# Designing a minibinder against a Bacillota large polyvalent protein associated domain-containing protein

Target sequence: MTSIYYQANRSYPLTQSEQEQVAQILKECEKSYPFPERGEALRQYSYDPADPACIFSGSAKLPYPYDDDDETMEMQTEALFFLIEWLTSVRRVIPDAQWDASLEDVELIWDEENGYRLMTNEEYEDYY

Starting binder: RRRRRLSPELQELSRIFQAGFEEAMEIVSRMEAEGSAEAAALRRALLKARLAFNYPFLRILQSQ

Folding the sequences together gives this model.
Amino acid sequence: MTSIYYQANRSYPLTQSEQEQVAQILKECEKSYPFPERGEALRQYSYDPADPACIFSGSAKLPYPYDDDDETMEMQTEALFFLIEWLTSVRRVIPDAQWDASLEDVELIWDEENGYRLMTNEEYEDYY
Amino acid sequence: RRRRRLSPELQELSRIFQAGFEEAMEIVSRMEAEGSAEAAALRRALLKARLAFNYPFLRILQSQ
Repeated sequence: MTSIYYQANRSYPLTQSEQEQVAQILKECEKSYPFPERGEALRQYSYDPADPACIFSGSAKLPYPYDDDDETMEMQTEALFFLIEWLTSVRRVIPDAQWDASLEDVELIWDEENGYRLMTNEEYEDYY
Repeated sequence: RRRRRLSPELQELSRIFQAGFEEAMEIVSRMEAEGSAEAAALRRALLKARLAFNYPFLRILQSQ
């Protein structure tokens, strides 16, 4: 079972405008998600008052394989691409937060021009 | 720690794809600057194709 995880930290809460924009993005993400029966669009965890600096967090499960291996890789690739594009949209609403995002234990990389991406193979060998 | 490197063949393929991807993205960026209607779709297609050669992603999926 493979998921992306994401969290944004900032010393003050989301503004009303930010809340509305994030909610709209999450709604459109769920509406357009290609594999709703096997995986998850971006979701937001409930606000935790014990961690008030965490102003946005969540996870999304990649499509789960049933036992058929050939199409699973393609679905998981498409879903990951979809999810990181939509997560990019959320981050651009709250660009001043400190963001952490990962595919399991592998950090997702932020590129200001293109948004989120996976590490290249070379980066992964140097980092891990 | 360097024992976790890709095989020589996969390293060569990764290098070739990375160089080609960078060159293709430069072309797409010029198309966007010139107002191409198709540039956004081509950029998305290139970014998706790069995932096919992503070793960390492939290893995570294969260990499930």

The target is a large polyvalent protein associated domain-containing protein from Bacillota, possibly a single domain of it. Its site combines a helical face bearing Met73, Thr77, Phe81 and Glu85 with a stretch from Glu113 to Tyr128, along with residues such as Asp68, Leu103 and Val106. The binder has 64 residues, and its starting sequence cannot be placed reliably on the target.

All structures here are computed, and each effect reflects how a predicted interface is rated, with nothing measured. Every trial makes replacements in the baseline, the best binder up to that point.

## Trial 1

Changing glutamine 18 to glutamate and leucine 51 to asparagine is predicted to be strongly beneficial. The binder now adopts a well-defined position. In its second helix, Asn51 hydrogen bonds to the backbone of target Thr77 and rests against target Phe81, while Glu18 in its first helix meets target Thr120. An amide can form a bond that leucine cannot, which may help locate the helix, although either replacement could be responsible. Both enter the baseline.

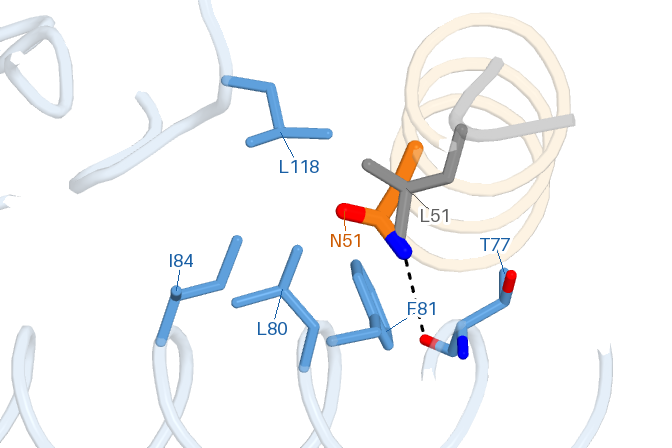
Leucine 51 to asparagine, with the old side chain gray, the new one orange, and target residues including Thr77, Phe81 and Leu118 blue. Dashes in these pictures mark polar contacts in a single prediction; only those that persist from model to model count as bonds in the text.

## Trial 2

Leucine 47 to aspartate with glutamine 62 to phenylalanine is predicted to be deleterious. Binder Leu47 lies against target Phe81 and Asn114, which aspartate hardly reaches. Binder Phe62 adds target Leu103 and Glu104 to an existing contact with Val106, but hydrogen bonds to target Thr77, Asn114 and Glu125 disappear elsewhere. A short, charged side chain plausibly makes a poor cover for the target's aromatic ring. The baseline stands.

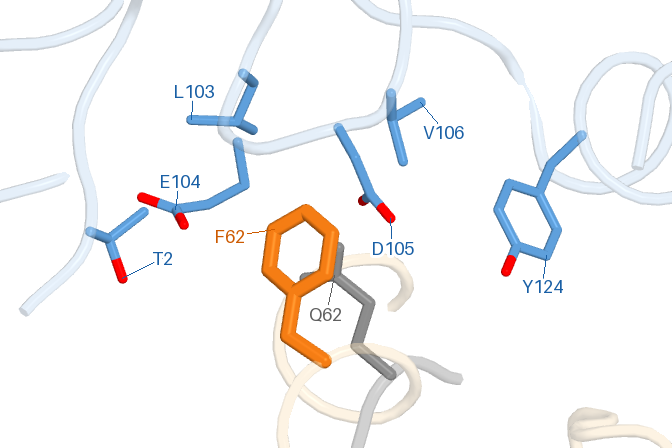
Glutamine 62 to phenylalanine beside target Leu103, Glu104 and Val106.

## Trial 3

The prediction is neutral for leucine 47 to phenylalanine with leucine 61 to alanine. Binder Phe47 keeps the contacts with target Phe81 and Asn114, and the small Ala61 still reaches target Tyr124. Nonpolar substitutes seem acceptable at both places, even though binder Arg43 loses its links to target Glu113 and Asn114. Neither is kept.

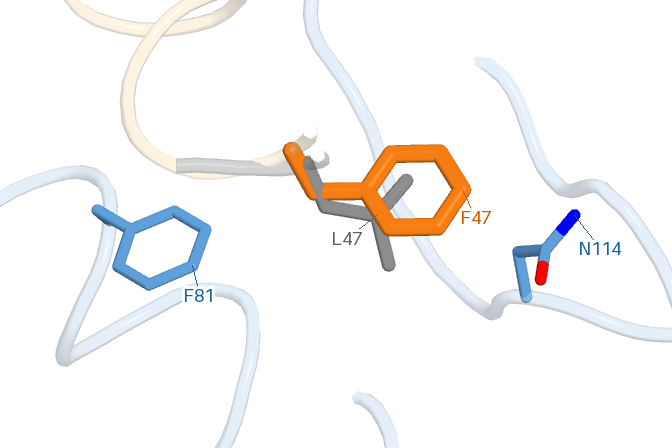
Leucine 47 to phenylalanine with target Phe81 and Asn114.

## Trial 4

Together, arginine 5 to asparagine and arginine 50 to methionine are predicted to be deleterious. Binder Arg50 lies against target Arg117 despite their shared positive charge, and Arg5, in the binder's opening loop, grazes target Glu125. Neither new residue holds a stable contact. Relieving the repulsion may be worth less than the contacts given up, and the pair is dropped.

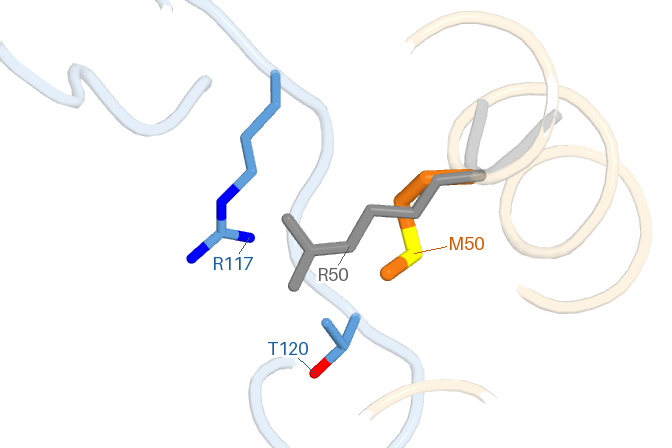
Arginine 50 to methionine near target Arg117 and Thr120.

## Trial 5

Arginine 3 to lysine plus asparagine 51 to aspartate has a deleterious predicted effect. Binder residue 51 leaves target Thr77 and Phe81 for target Arg117 and Leu118, bonding to the latter's backbone. Charged aspartate lacks asparagine's hydrogen bond donor, which may explain the shift. The binder also loses contact between position 3 and target Tyr128, and between its Leu47 and target Phe81. The baseline is unchanged.

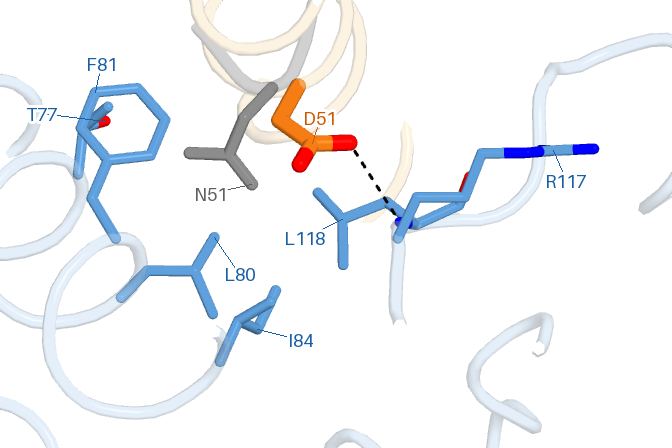
Asparagine 51 to aspartate among target Thr77, Phe81, Arg117 and Leu118.

## Trial 6

Changing asparagine 51 to phenylalanine and asparagine 54 to threonine is predicted to be deleterious. The new ring sits among target Thr77, Leu80, Phe81, Ile84 and Leu118, and binder Thr54 also meets that last residue. However, the bond to the target's Thr77 backbone goes, binder Leu47 leaves target Phe81, and binder Tyr55 leaves target Leu62. The bulky ring may gain its contacts at its neighbours' expense. Both replacements are discarded.

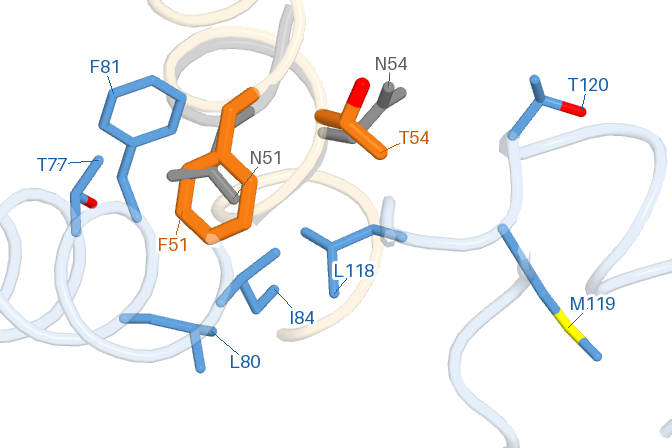
Asparagine 51 to phenylalanine and asparagine 54 to threonine, with target Thr77, Phe81 and Leu118.

## Trial 7

Leucine 47 to methionine with leucine 58 to alanine is predicted to be neutral. Methionine, flexible and nonpolar, covers target Phe81 and Asn114 as leucine does. Binder Ala58 gives up target Val106 and Tyr124 and only brushes target Leu103, suggesting that a large side chain is dispensable there. The baseline keeps both leucines.

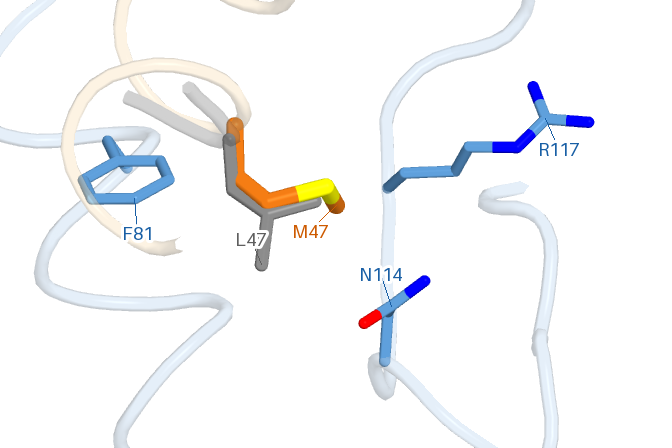
Leucine 47 to methionine beside target Phe81, Asn114 and Arg117.

## Trial 8

Lysine 48 to tyrosine, alanine 52 to glutamine and tyrosine 55 to leucine are together predicted to be strongly deleterious. Binder Tyr55 nestles among target Leu62, Met73, Thr77, Leu80, Leu103 and Leu118 and hydrogen bonds to target Gln76. Of these, leucine retains only Met73, Thr77 and Leu118. Meanwhile, binder Tyr48 adds target Glu78, and binder Gln52 presses on target Thr77. Poorer filling of the pocket, added bulk against the target helix, or both could be at fault. None is retained.

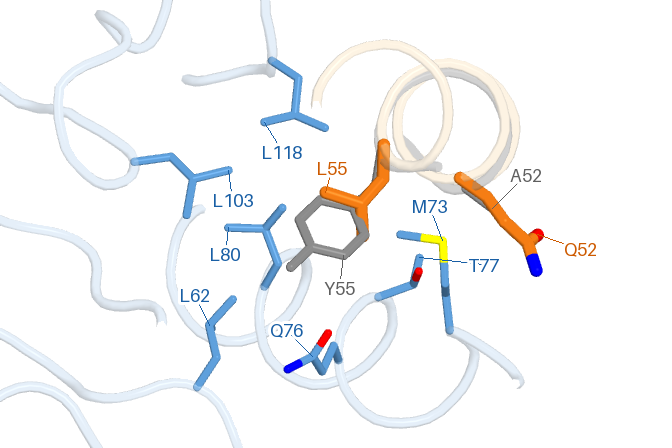
Tyrosine 55 to leucine and alanine 52 to glutamine, with target Met73, Gln76, Thr77 and Leu118.

## Trial 9

For arginine 44 to tyrosine with leucine 47 to serine, the prediction is deleterious. Both new side chains still touch target Phe81, but tyrosine cannot reproduce the salt bridge from binder Arg44 to target Glu85, and serine falls short of target Asn114. Simply touching the target's ring appears insufficient, and the baseline stays.

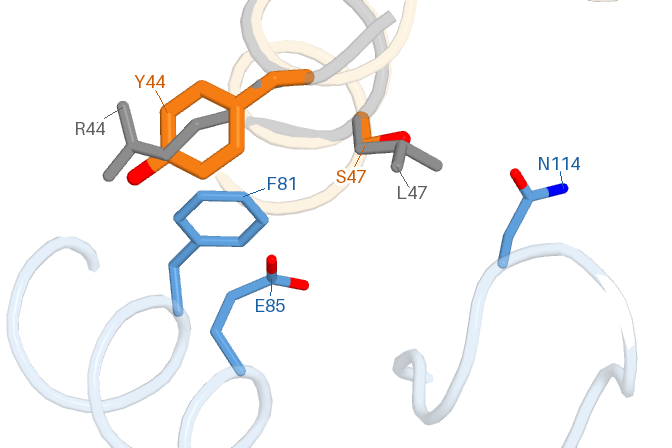
Arginine 44 to tyrosine and leucine 47 to serine, with target Phe81, Glu85 and Asn114.

## Trial 10

Combining leucine 6 to alanine, arginine 43 to alanine and leucine 47 to proline is predicted to be strongly deleterious. The binder no longer has a reliable placement. In the baseline, its Leu6 meets target Asn121, its Arg43 pairs with target Glu113, and its Leu47 covers target Phe81. Proline lacks the backbone hydrogen a helix needs, so distortion of the second helix is a likely contributor. The variant is set aside.

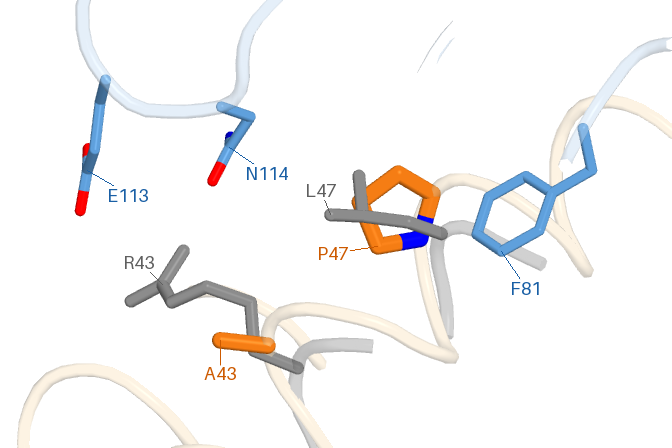
Leucine 47 to proline and arginine 43 to alanine, superimposed on the baseline's pose near target Phe81, Glu113 and Asn114.

## Trial 11

Arginine 44 to asparagine with leucine 47 to glutamine has a strongly deleterious predicted effect. Binder Asn44 loses the salt bridge to target Glu85 and only skims target Phe81, while binder Gln47 leaves that ring and hydrogen bonds to target Asn114. New bonds elsewhere, to the target backbone at Leu103 and Leu118, apparently cannot make up for uncovering this patch. Neither replacement is carried forward.

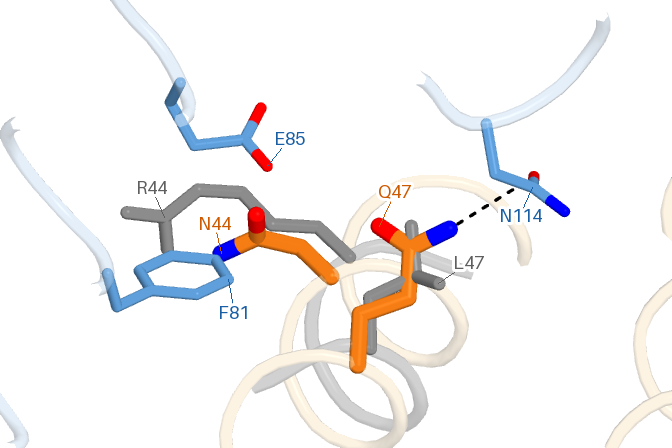
Leucine 47 to glutamine and arginine 44 to asparagine, with target Phe81, Glu85 and Asn114.

## Trial 12

Leucine 6 to isoleucine and leucine 61 to tyrosine are jointly predicted to be neutral. Binder Tyr61 stays against target Tyr124 and adds hydrogen bonds to target Asn121 and Glu125, the same residues on which binder position 6 loosens its hold. The gain and loss may cancel, or both may matter little. The baseline remains.

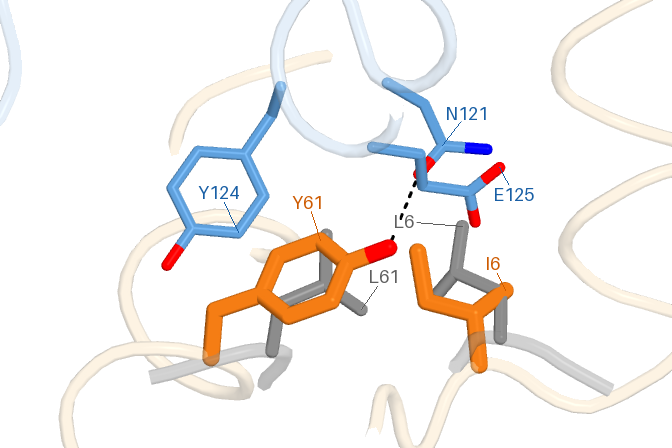
Leucine 61 to tyrosine and leucine 6 to isoleucine, with target Asn121, Tyr124 and Glu125.

## Trial 13

Glutamate 26 to arginine, proline 56 to arginine and glutamine 62 to phenylalanine are together predicted to be beneficial. Their contacts explain little: binder residue 26 still has no stable partner, 56 still meets target Met73, and 62 still meets target Val106. Elsewhere, binder Leu58 gains target Leu118. Removing proline may steady the second helix, and phenylalanine may suit the nonpolar valine, but neither idea is tested alone. All three join the baseline.

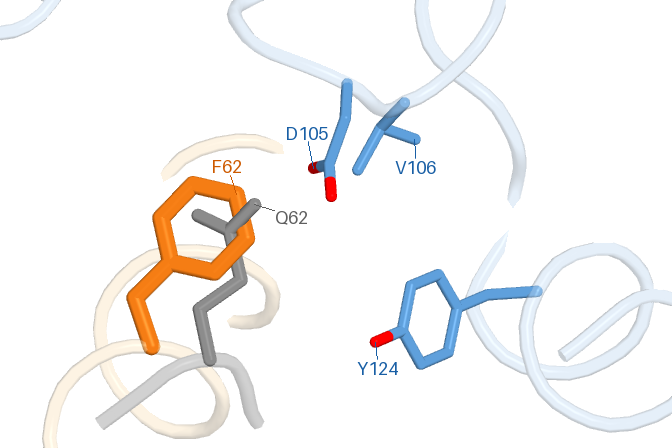
Glutamine 62 to phenylalanine near target Asp105, Val106 and Tyr124.

## Trial 14

Changing glutamate 18 to glutamine, asparagine 54 to aspartate and arginine 56 to proline is predicted to be deleterious. Binder residues 18 and 54 keep their respective target partners, Thr120 and Leu118, but the restored proline scarcely reaches target Met73. This fits a cost for proline in the helix, though the altered charges could also contribute. The baseline from trial 13 holds.

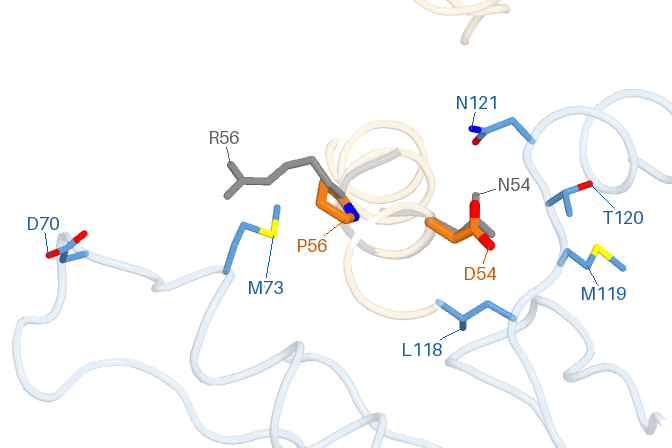
Asparagine 54 to aspartate and arginine 56 to proline, with target Asp70, Met73 and Leu118.

## Trial 15

With lysine 48 to isoleucine, arginine 50 to aspartate and asparagine 54 to serine, the prediction is neutral. Binder Ile48 still meets target Phe81, and binder Ser54 still meets target Leu118. The aspartate removes a positive charge beside target Arg117 but makes only glancing contact, perhaps because it is too short to form a salt bridge. None is adopted.

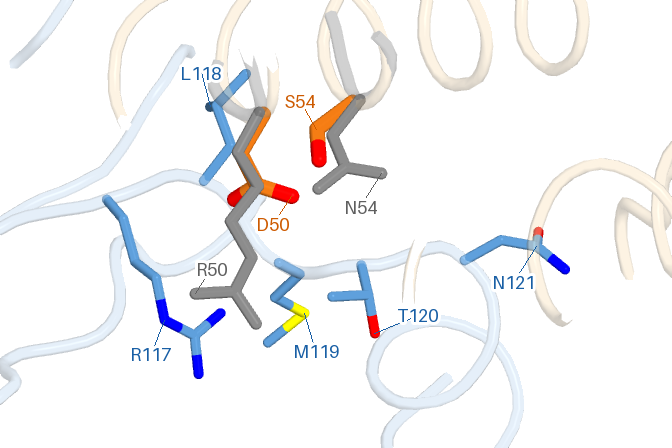
Asparagine 54 to serine and arginine 50 to aspartate, with target Arg117 and Leu118.

## Trial 16

Leucine 6 to tyrosine, arginine 44 to valine and arginine 59 to serine are predicted to be strongly deleterious as a set. They keep contact with target Asn121, Phe81 and Met73, respectively. What disappears is the salt bridge from binder Arg44 to target Glu85, along with binder Arg59's salt bridge to target Asp68 and hydrogen bond to target Gln76. Lost charge pairing is the likeliest explanation, and the baseline is retained.

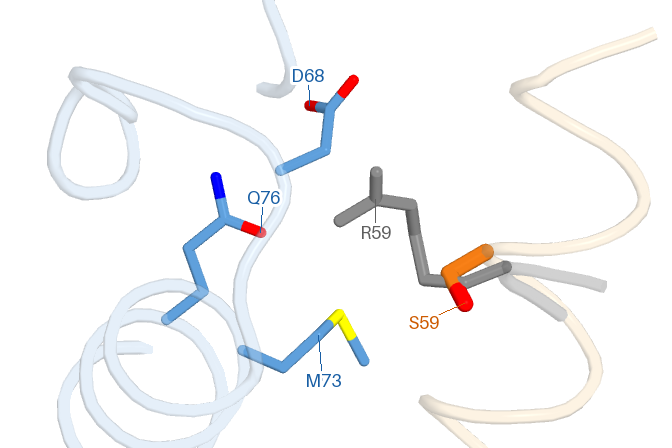
Arginine 59 to serine beside target Asp68, Met73 and Gln76.

## Trial 17

Serine 29 to histidine with arginine 43 to lysine is predicted to be neutral. Binder residue 29 remains at the fringe of target Glu113. Lysine preserves the salt bridge to that glutamate and bonds to target Asn114, so either positive side chain seems adequate. Binder Asn51 loses its bond to target Thr77 while gaining contact with target Leu118. The baseline does not change.

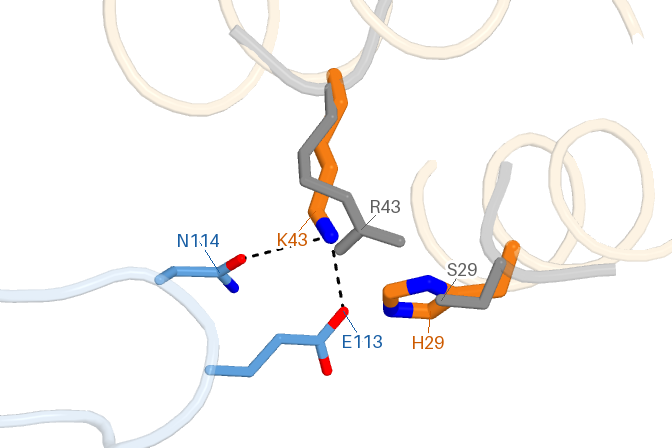
Arginine 43 to lysine and serine 29 to histidine, with target Glu113 and Asn114.

## Trial 18

Lysine 48 to valine plus tyrosine 55 to glutamine has a neutral predicted effect. Valine stays on target Phe81. Binder Gln55 keeps target Thr77, Leu80 and Leu118 but loses the rest of the pocket, including the bond to target Gln76. The contacts do not explain this tolerance, which cautions against blaming trial 8 on the loss of tyrosine alone. Neither replacement is kept.

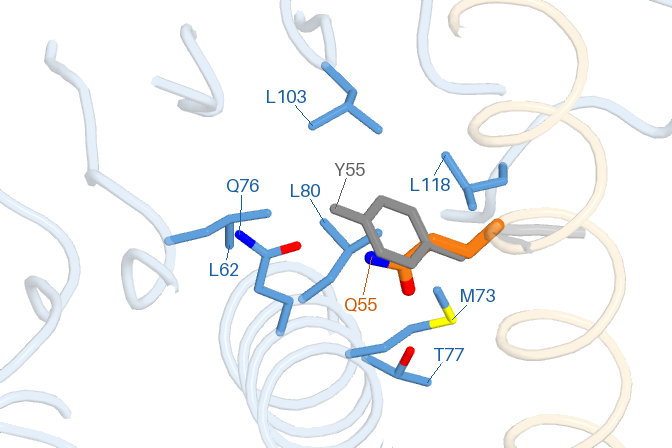
Tyrosine 55 to glutamine among target Gln76, Thr77, Leu80 and Leu118.

## Trial 19

Changing glutamine 11 to arginine and leucine 61 to phenylalanine is predicted to be deleterious. Binder Arg11 turns a hydrogen bond with target Glu125 into a salt bridge, and binder Phe61 stays against target Tyr124, so the direct contacts offer no clear cause. Binder Phe62 spreads onto target Leu103 and Glu104, as in trials 2 and 14, possibly signalling a less favorable seating of the helix end. The pair is dropped.

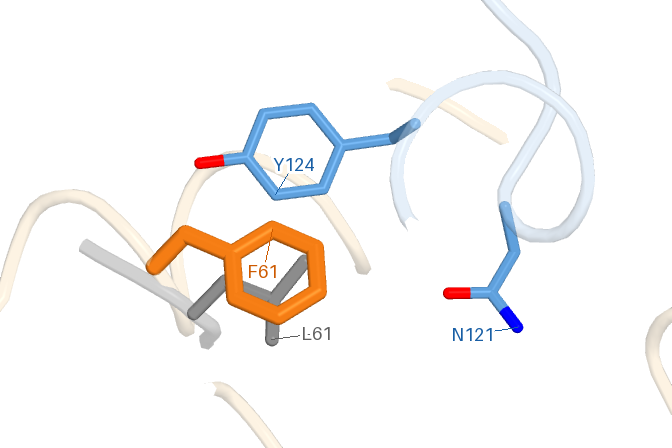
Leucine 61 to phenylalanine near target Asn121 and Tyr124.

## The resulting design

The best design overall comes from trial 13: RRRRRLSPELQELSRIFEAGFEEAMRIVSRMEAEGSAEAAALRRALLKARNAFNYRFLRILFSQ

It differs from the start by Glu18, Arg26, Asn51, Arg56 and Phe62, which together are predicted to be strongly beneficial and give a confidently modelled interface.

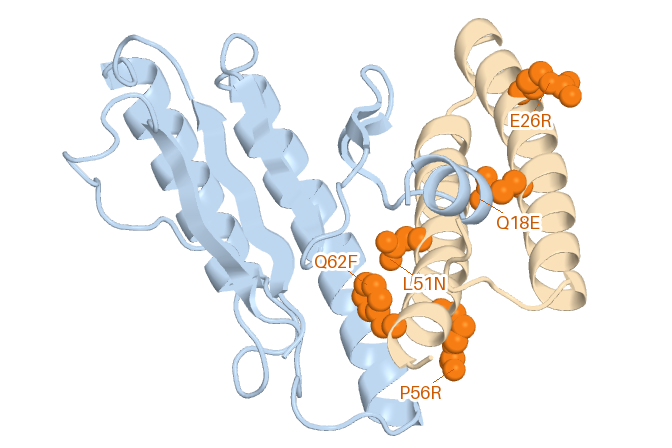
The whole complex, with the target pale blue, the binder pale orange and side chains that differ from the start as orange spheres.

## What this target wants

The predictions favor a binder whose second helix carries most of the interface, with nonpolar packing flanked by positive charges. Binder Arg44 pairs with target Glu85, and binder Arg59 with target Asp68. Every variant lacking either fares worse, although always alongside other replacements. Binder position 47 appears to need a sizeable nonpolar side chain over target Phe81, with leucine, methionine and phenylalanine all serving. At binder position 51, asparagine is favored over leucine, aspartate and phenylalanine, though its bond to target Thr77 seems dispensable. The best design also has Glu18 against target Thr120 and Phe62 against target Val106, whose individual contributions are unresolved.

Other binder positions look more flexible. Position 43 accepts arginine or lysine, and 48 accepts lysine, isoleucine or valine. Tyrosine fills the pocket at 55 most fully, yet glutamine is tolerated.

The predictions disfavor proline within the second helix, polar or charged residues at binder position 47, and giving up the salt bridges to target Glu85 and Asp68. Extra contacts alone are no sign of a better design, especially when they displace existing ones.